Tail protein X: heavy-chain and light-chain substitutions in an antibody Fv

Target, Tail protein X (possibly one domain of it): MTQYITRQFDELDAICHRFYGRTQGTVETVMAVNRDLSDLMPILPQGLVIELPDLPQPEATETLRIWST
Starting antibody Fv, heavy chain then light chain: VH: EVQLVESGGGLVQPGGSLRLSCAASGFTVSDYMMHWVRQAPGKGLEWVGWIHPSFDETNYADSVKGRFTISADTSKNTAYLQMNSLRAEDTAVYYCARINSPTAYFVSEQLALAYWGQGTLVTVSS VL: DIQMTQSPSSLSASVGDRVTITCRASQDVRYLLAWYQQKPGKAPKLLIYSADKLQSGVPSRFSGSGSGTDFTLTISSLQPEDFATYYCQQSYSGPWTFGQGTKVEIK

Predicted complex (target, then binder):
């Protein structure tokens, strides 16, 4: 299980985008693993440890990444 | 071998300032989150704050916020605690400590204070 | 801030006894809890991290358990060198607060 220590002004969708390469299908799963996040959003407090579960790479994500470049 | 050596403690009057140093060896200070923890005589441990040198971010206990500043100098491999507006209740042994794992953008280990210095005594007295 | 409350504040036990110390967090800290031992005049020493993982070089008579808000440090057979004060600390959210400590005295 990968962990992330939040920086000042972090938002969960940006963290997910940086770690997973996408926000689709990630933010909800990370919120489920990190049950208290919804009370702290949208701007997370500095120094909070977030669990980042392993998620499968969807095939649509590869197509989207090519289109996005 | 990982070592941490604090220095700079001493006697200071209320309202004074003092800078503590934490000289590190066996690792690069910019790769790890560094913490300061204090212990008043006969009392328990109190977390003071941390610095994440890779990102220049700090966090502090409410009891010291606005008066204490944690910094690091990578060229000297040293962390610092600048203490201003000192009060009698700041009298304590001050420890620096390092977490168990290097702090990258993402980590795969738990965060606990695995390495500690010997401490340096700060006495704030009239 | 997340408050950490230890029980008991002190205890006396004989060599060979099983000793249990508890730590309660005011909020869910998952498994992000550490235990430290401190002997008089010395810096604290990490015993347990991630609630139940033994730090390298720590004797196997020490173990930790718990998650969420309730945590336990156990010494399975108390030795004379285990006379010390023990602290828990959460590392889930800054500030990374310590418990008030539990002093273990050998009878």
């Amino acid at each position: 299980m990968t962990q992330y220590i939040t920086r000042q002004f972090d938002e969960l969708d940006a963290i997910c985008h940086r770690f997973y390469g996408r926000t689709q299908g990630t933010v909800e799963t990370v919120m489920a693993v990190n049950r208290d996040l919804s009370d702290l959003m949208p701007i997370l407090p500095q120094g909070l440890v977030i669990e980042l579960p392993d998620l499968p790479q969807p095939e649509a994500t590869e197509t989207l990444r090519i289109w996005s470049t | 071998e990982v070592q941490l050596v604090e220095s700079g403690g001493g006697l200071v009057q209320p309202g004074g300032s003092l800078r503590l140093s934490c000289a590190a060896s066996g690792f690069t200070v910019s790769d790890y989150m560094m913490h300061w923890v204090r212990q008043a005589p006969g009392k328990g441990l109190e977390w003071v704050g941390w610095i994440h040198p890779s990102f220049d971010e700090t966090n502090y206990a409410d009891s010291v916020k606005g008066r204490f500043t944690i910094s690091a100098d990578t060229s000297k491999n040293t962390a610092y605690l600048q203490m201003n507006s000192l009060r009698a209740e700041d009298t304590a042994v001050y420890y620096c400590a390092r977490i168990n794992s290097p702090t990258a953008y993402f980590v795969s280990e738990q965060l606990a204070l695995a390495y500690w210095g010997q401490g340096t005594l700060v006495t704030v007295s009239s | 801030d997340i408050q950490m409350t230890q029980s008991p504040s002190s205890l006396s036990a004989s060599v060979g006894d099983r000793v249990t110390i508890t730590c309660r967090a005011s909020q869910d800290v998952r498994y992000l809890l550490a235990w430290y031992q401190q002997k008089p005049g010395k810096a604290p020493k990490l015993l347990i991290y991630s609630a139940d993982k033994l730090q390298s070089g720590v004797p196997s008579r020490f173990s930790g358990s718990g998650s969420g808000t309730d945590f336990t440090l156990t010494i399975s057979s108390l030795q004379p060198e285990d006379f010390a004060t023990y602290y828990c600390q959460q590392s889930y959210s800054g500030p990374w607060t310590f418990g008030q400590g539990t002093k273990v005295e050998i009878k």

The starting design covers two strand segments of the target, roughly Thr2 to Thr6 and Gly47 to Leu52, plus Arg18 and Phe19 on a neighbouring helix. The surface is mostly greasy, with charge at Arg7, Arg18 and Glu51. Heavy-chain Phe106 reaches the helix, heavy-chain Met33 and Leu111 rest on Ile5, and the light chain runs along Gly47 to Glu51. Antibody residues are numbered sequentially along each chain shown.

Every structure here is a model, and every binding effect is a computed score of that model's interface, not a laboratory measurement. Each trial is compared with the incumbent, the best design so far.

Trial 1. The substitutions are heavy-chain F106W and light-chain Y92R. In the starting design, Phe106 (CDR-H3) packs against target Thr2, Tyr4, Arg18, Phe19 and Leu52, while Tyr92 (CDR-L3) packs on Leu48 and shares a backbone pairing with Val49. So here's the deal with the F106W and Y92R variant: it is predicted to bind the target about the same, and the incumbent stays. Trp106 keeps its neighbours and adds Ile15; Arg92 adds a salt bridge to Asp36. The extra contacts do not show up as a predicted gain, and the model doesn't say why.

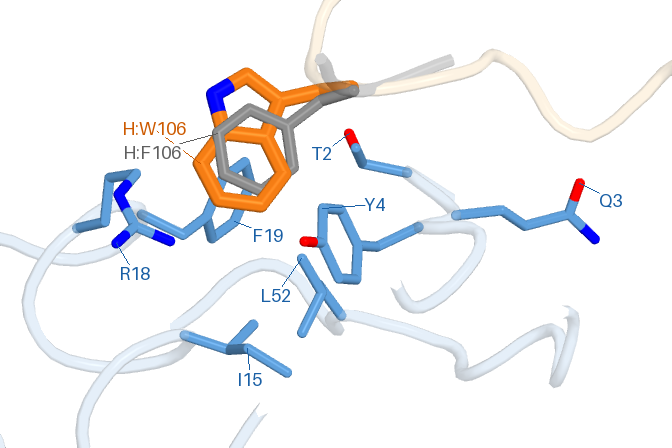
Heavy-chain F106W beside target Tyr4, Ile15, Arg18 and Phe19, with the old side chain in gray, the new one in orange and target residues in blue. Dashes in these pictures mark polar contacts in a single prediction; a bond that most other predictions lack is treated as absent in the text.

Trial 2. The same two substitutions return with heavy-chain E57Y and light-chain S93Y. Glu57 (CDR-H2) packs on Arg7 and hydrogen-bonds to Gln46 and the backbone of Gln8; Ser93 (CDR-L3) only grazes Gly47 and Leu48. Here's what the four together do to this binder: they raise its predicted affinity, and the variant becomes the incumbent. Tyr57 now packs on Ile5, Arg7 and Gln46 and hydrogen-bonds to the backbone of Thr6 and Gly47. Tyr93 packs on Leu48 and hydrogen-bonds to Asp36. Since F106W and Y92R alone were neutral, the gain probably needs one or both tyrosines, which offer aromatic surface and a polar hydroxyl; the trial can't say which matters more.

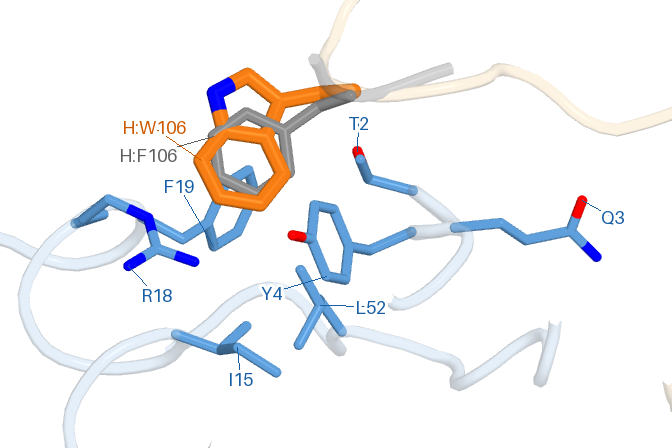
Heavy-chain F106W as modelled in the four-substitution variant, near target Tyr4, Ile15, Arg18 and Phe19.

Trial 3. The substitution is heavy-chain T58V. Thr58 (CDR-H2) meets the target through its own backbone, which hydrogen-bonds to Gln46. If T58V is applied to the binder, predicted binding will stay flat, so the incumbent stays. Val58 keeps that backbone hydrogen bond. The likely reading is that the side chain matters little here, because the contact never depended on it.

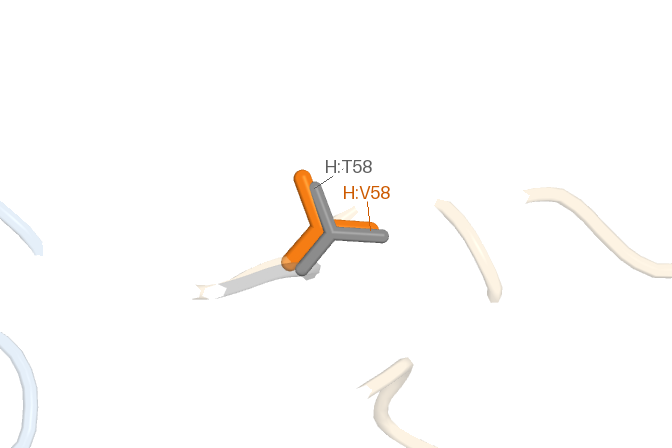
Heavy-chain T58V, with no target residue close enough to be drawn.

Trial 4. Two neighbouring light-chain CDR-L3 positions change, R92K and G94F. Arg92 forms a salt bridge with Asp36, packs on Leu48 and Val49, and hydrogen-bonds to the Val49 backbone; Gly94 pairs backbone to backbone with Gly47. Consider R92K with G94F, which is predicted to worsen binding by a large margin; the incumbent stays. The model gives no reliable placement for either new residue. Lysine keeps the positive charge, so the bulk of Phe94 where glycine sat close to the target is the more natural suspect, but the two were not tested apart.

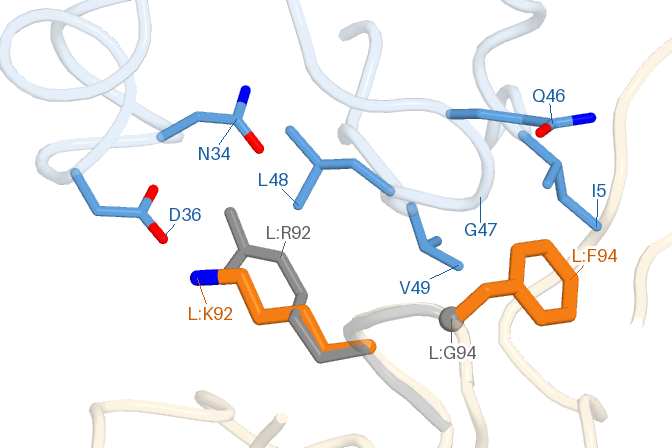
Light-chain R92K and G94F laid onto the earlier design's pose, near target Asp36, Gly47, Leu48 and Val49.

Trial 5. The substitutions are heavy-chain Y57D and light-chain R92Y. Tyr57 packs on Ile5, Arg7 and Gln46 and hydrogen-bonds to the Thr6 and Gly47 backbones; Arg92 holds its salt bridge with Asp36. So here's the deal with the Y57D and R92Y variant: it is predicted to bind the target worse, and the incumbent stays. Asp57 keeps Arg7 and hydrogen-bonds to Gln46 and the Gln8 backbone, but loses Ile5. Tyr92 still packs on Leu48 and Val49 without the salt bridge. Lost aromatic surface and lost charge pairing could both contribute, and the trial doesn't separate them.

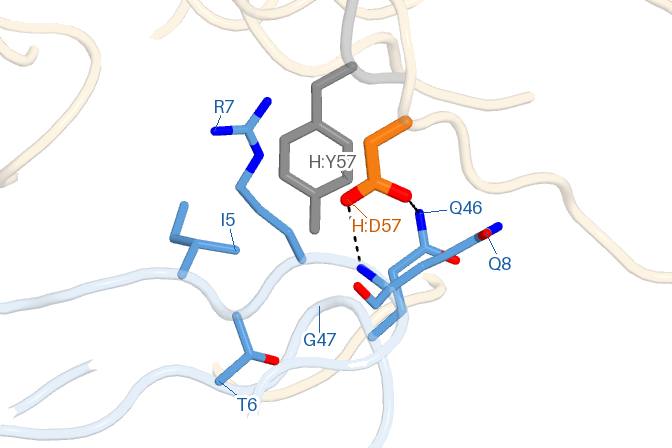
Heavy-chain Y57D near target Ile5, Arg7, Gln8 and Gln46.

Trial 6. The substitution is heavy-chain S108L. Ser108 lies in CDR-H3, at the margin of target Gln3. Here's what S108L does to this binder: it lowers predicted affinity sharply, and the incumbent stays. The modelled complex is no longer trustworthy, so there are no new contacts to read. A plausible reason is size: leucine is much bulkier than serine, and the loop may have no room for it here.

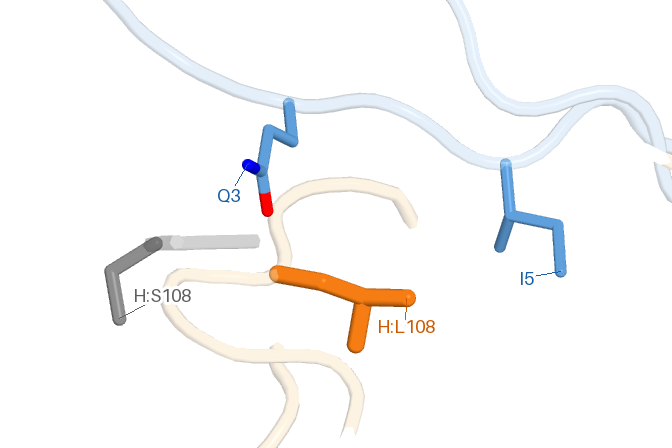
Heavy-chain S108L near target Gln3 and Ile5.

Trial 7. The substitutions are heavy-chain M33F and V107I. Met33 (CDR-H1) packs on Ile5; Val107 (CDR-H3) packs on Gln3 and Ile5 and pairs with the Gln3 backbone through its own. If M33F and V107I are applied together, predicted binding will go up, and this variant is the new incumbent. Both new residues keep the contacts of the old ones, while heavy-chain Leu111 gains Ile5 and Asn59 gains Gln46. Larger hydrophobic side chains may fill the space around Ile5 better, though the pair's shares are not resolved.

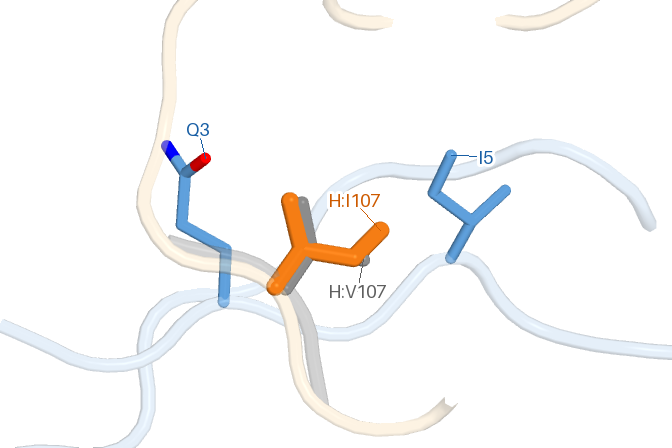
Heavy-chain V107I near target Gln3 and Ile5.

Trial 8. The substitutions are heavy-chain W50Y and light-chain Y31N. Trp50 (CDR-H2) packs on Ile5 and Gly47, and Tyr31 (CDR-L1) hydrogen-bonds to Glu51. Consider W50Y with Y31N, which is predicted to worsen binding; the incumbent stays. Tyr50 and Asn31 both end up only at the edge of those same target residues. Each replacement is smaller than the original, so lost reach is a fair inference, but either one could be the main cause.

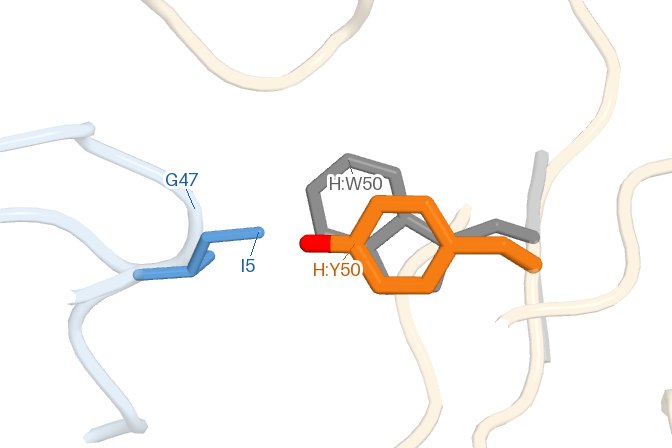
Heavy-chain W50Y near target Ile5 and Gly47.

Trial 9. The substitution is light-chain Y93I. Tyr93 (CDR-L3) packs on Leu48 and hydrogen-bonds to Asp36. So here's the deal with the Y93I variant: it is predicted to bind the target worse, and the incumbent stays. Ile93 still packs on Leu48 and adds Pro45, but it cannot hydrogen-bond to Asp36 through its side chain. As this is a single change, the likely lesson is that grease alone doesn't replace tyrosine's polar contact.

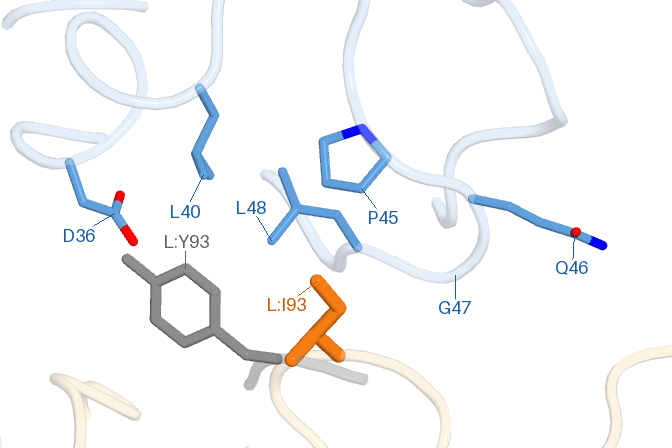
Light-chain Y93I near target Asp36, Pro45 and Leu48.

Trial 10. Four substitutions come together: heavy-chain F33K and I107V, and light-chain D28G and S91G. Phe33 packs on Ile5, and Ile107 on Gln3 and Ile5. Asp28 (CDR-L1) and Ser91 (CDR-L3) lie at the fringe, near Asp36 and Val49. Here's what the set does to this binder: it lowers predicted affinity by a large margin, and the incumbent stays. No dependable interface remains to inspect. Valine at 107 was present in earlier, better-predicted designs, so F33K, which puts a charge against greasy Ile5, looks more suspect, without being isolated.

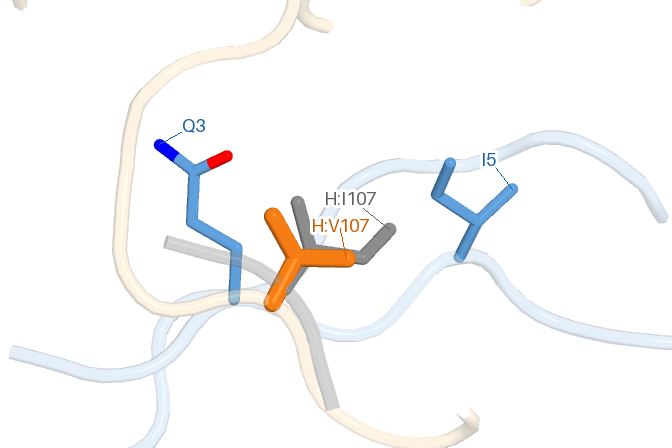
Heavy-chain I107V near target Gln3 and Ile5.

Trial 11. Light-chain S91G is now tested alone. Ser91 sits at the edge of Val49. If S91G is applied to the binder, predicted binding will go up, and the variant becomes the incumbent. Gly91 touches Val49 as lightly as serine did, and heavy-chain Leu111 even loses its packing on Ile5 and Val49. The contacts don't explain the gain.

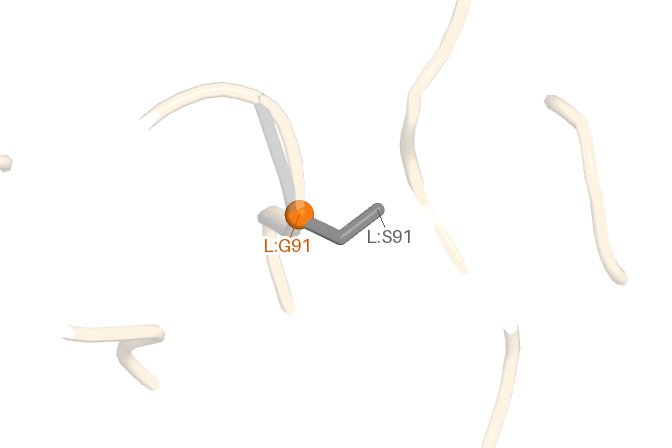
Light-chain S91G, with no target residue close enough to be drawn.

Trial 12. Four heavy-chain substitutions are made: F55Y, Y57I, I107Q and E109G. Phe55 (CDR-H2) grazes Arg7, Tyr57 packs on Ile5, Arg7 and Gln46, Ile107 packs on Gln3 and Ile5, and Glu109 (CDR-H3) lies near Gln3. Consider this set, which is predicted to worsen binding greatly; the incumbent stays. The modelled interface falls apart. Y57I gives up an aromatic ring and hydroxyl, and I107Q puts a polar group by Ile5; either could hurt, but nothing here divides the blame.

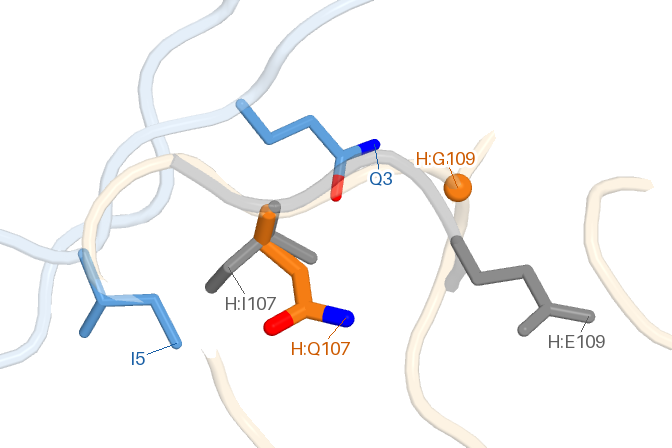
Heavy-chain I107Q and E109G near target Gln3 and Ile5.

Trial 13. The substitution is heavy-chain I99F. Ile99 is in CDR-H3 but has no steady contact with the target. So here's the deal with the I99F variant: it is predicted to bind the target about the same, and the incumbent stays. Phe99 makes no target contact either, which fits a flat result. Nearby shifts, a hydrogen bond gained by light-chain Arg92 and one lost by heavy-chain Tyr105, bring no net change.

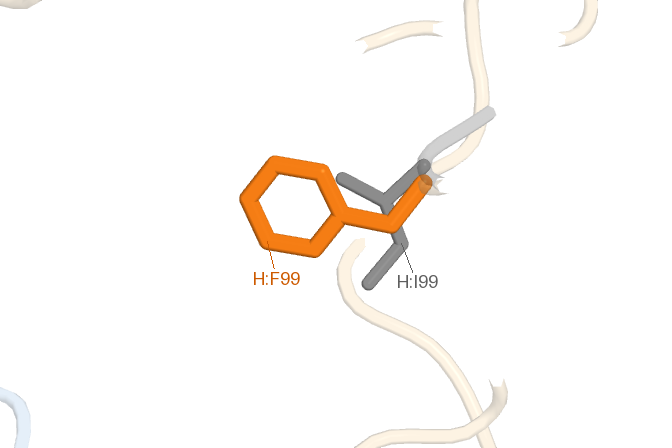
Heavy-chain I99F, with no target residue close enough to be drawn.

Trial 14. The substitution is heavy-chain Y105D. Tyr105 (CDR-H3) hydrogen-bonds to Tyr4 and Arg18 and packs on Tyr4, Arg7 and Arg18. Here's what Y105D does to this binder: it lowers predicted affinity sharply, and the incumbent stays. Asp105 only brushes Tyr4. Its negative charge might seem suited to two arginines, but the modelled side chain reaches neither, so the loss of tyrosine's size and aromatic surface is the likelier cause.

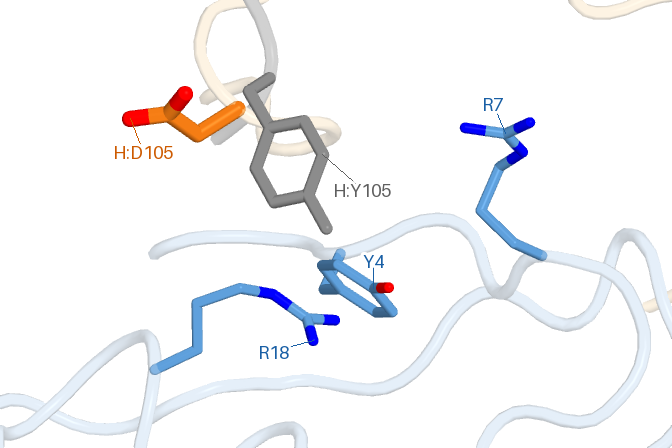
Heavy-chain Y105D near target Tyr4, Arg7 and Arg18.

Trial 15. The substitutions are light-chain R30N and R92M. Arg30 (CDR-L1) hydrogen-bonds to the Val33 backbone, and Arg92 has its salt bridge with Asp36. If R30N and R92M are applied together, predicted binding will go down steeply, and the incumbent stays. The binder settles in a different pose, with Asn30 at the Asp39 backbone and Met92 on Ile43 and Pro45. Removing two positive charges may weaken the hold on this acidic patch, though the pair is not separated.

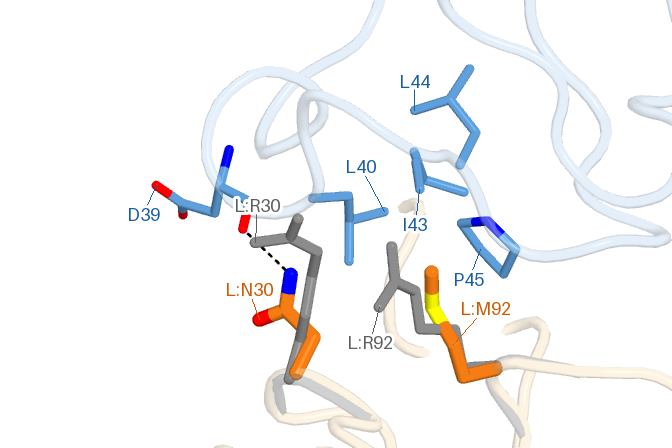
Light-chain R92M and R30N in the new pose with the old binder laid over it, near target Asp39, Ile43 and Pro45.

Trial 16. Three heavy-chain substitutions are made: F33Y, F55L and N59E. Phe33 packs on Ile5, Phe55 grazes Arg7, and Asn59 (CDR-H2) packs on Gln46. Consider this trio, which is predicted to leave binding alone; the incumbent stays. Tyr33 still packs on Ile5, Leu55 makes a backbone hydrogen bond to Arg7, and Glu59 slips to the margin of Gln46. Tyr33 probably works because it keeps the aromatic ring, although small opposing effects could be hidden.

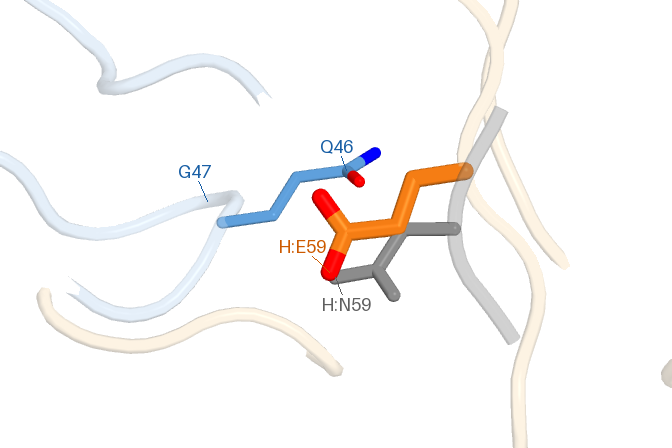
Heavy-chain N59E near target Gln46 and Gly47.

Trial 17. Three heavy-chain CDR-H3 substitutions are made: I99F, Q110P and L113I. Gln110 hydrogen-bonds to Gln3; Ile99 and Leu113 have no steady target contact. So here's the deal with this variant: it is predicted to bind the target better, and it becomes the incumbent. None of the three new residues touches the target steadily, and the Gln3 hydrogen bond is gone, but Leu111 packs on Ile5 and Val49 again. I99F alone was neutral, so the gain seems to need Q110P, L113I or the combination. An indirect effect on the loop is possible, but the contacts don't prove it.

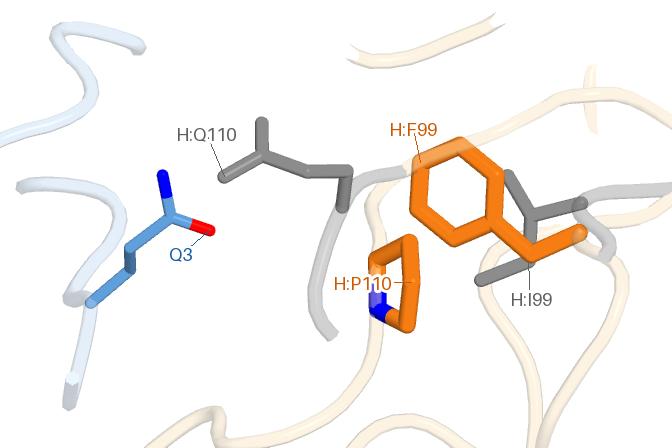
Heavy-chain Q110P and I99F near target Gln3.

The variant from trial 17 is the best design overall, and its predicted binding is far better than the starting design's.

Final design, heavy chain then light chain: VH: EVQLVESGGGLVQPGGSLRLSCAASGFTVSDYFMHWVRQAPGKGLEWVGWIHPSFDYTNYADSVKGRFTISADTSKNTAYLQMNSLRAEDTAVYYCARFNSPTAYWISEPLAIAYWGQGTLVTVSS VL: DIQMTQSPSSLSASVGDRVTITCRASQDVRYLLAWYQQKPGKAPKLLIYSADKLQSGVPSRFSGSGSGTDFTLTISSLQPEDFATYYCQQGRYGPWTFGQGTKVEIK

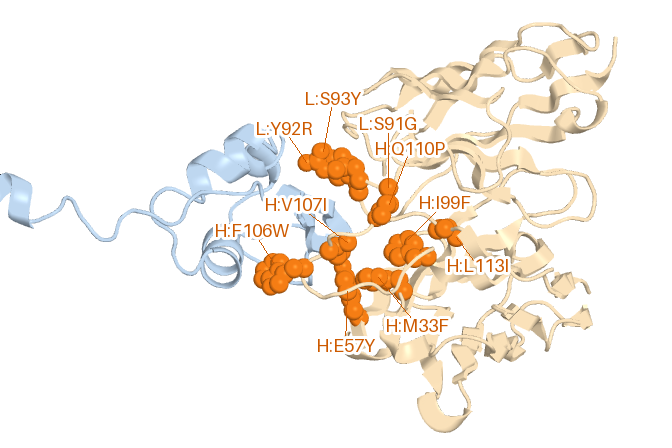
The whole final complex, with the target in pale blue, the binder in pale orange and the side chains that differ from the start as orange spheres.

What this target wants from a binder, as far as the predictions go, is a greasy, largely aromatic heavy-chain surface around Ile5. Position 33 favors an aromatic residue, with Phe and Tyr both accepted; Trp50 and a branched aliphatic at 107 also look worth keeping. At 57, Tyr is favored over the acids and Ile, though always in combined trials. Tyr105 is the clearest requirement, since losing it alone is very costly. Position 106 takes Phe or Trp against the helix.

On the light-chain side, the predictions favor Tyr93, which reaches both Leu48 and Asp36, and probably positive charge at 30 and 92 near Asp36 and Glu51. Gly91 helps for reasons the contacts don't show, and Gly94 is best left small.

The predictions advise against leucine at heavy-chain 108 and, less certainly, against a charge at 33 or a polar side chain at 107. Heavy-chain 58 and 99 tolerate change, so effort is better spent elsewhere.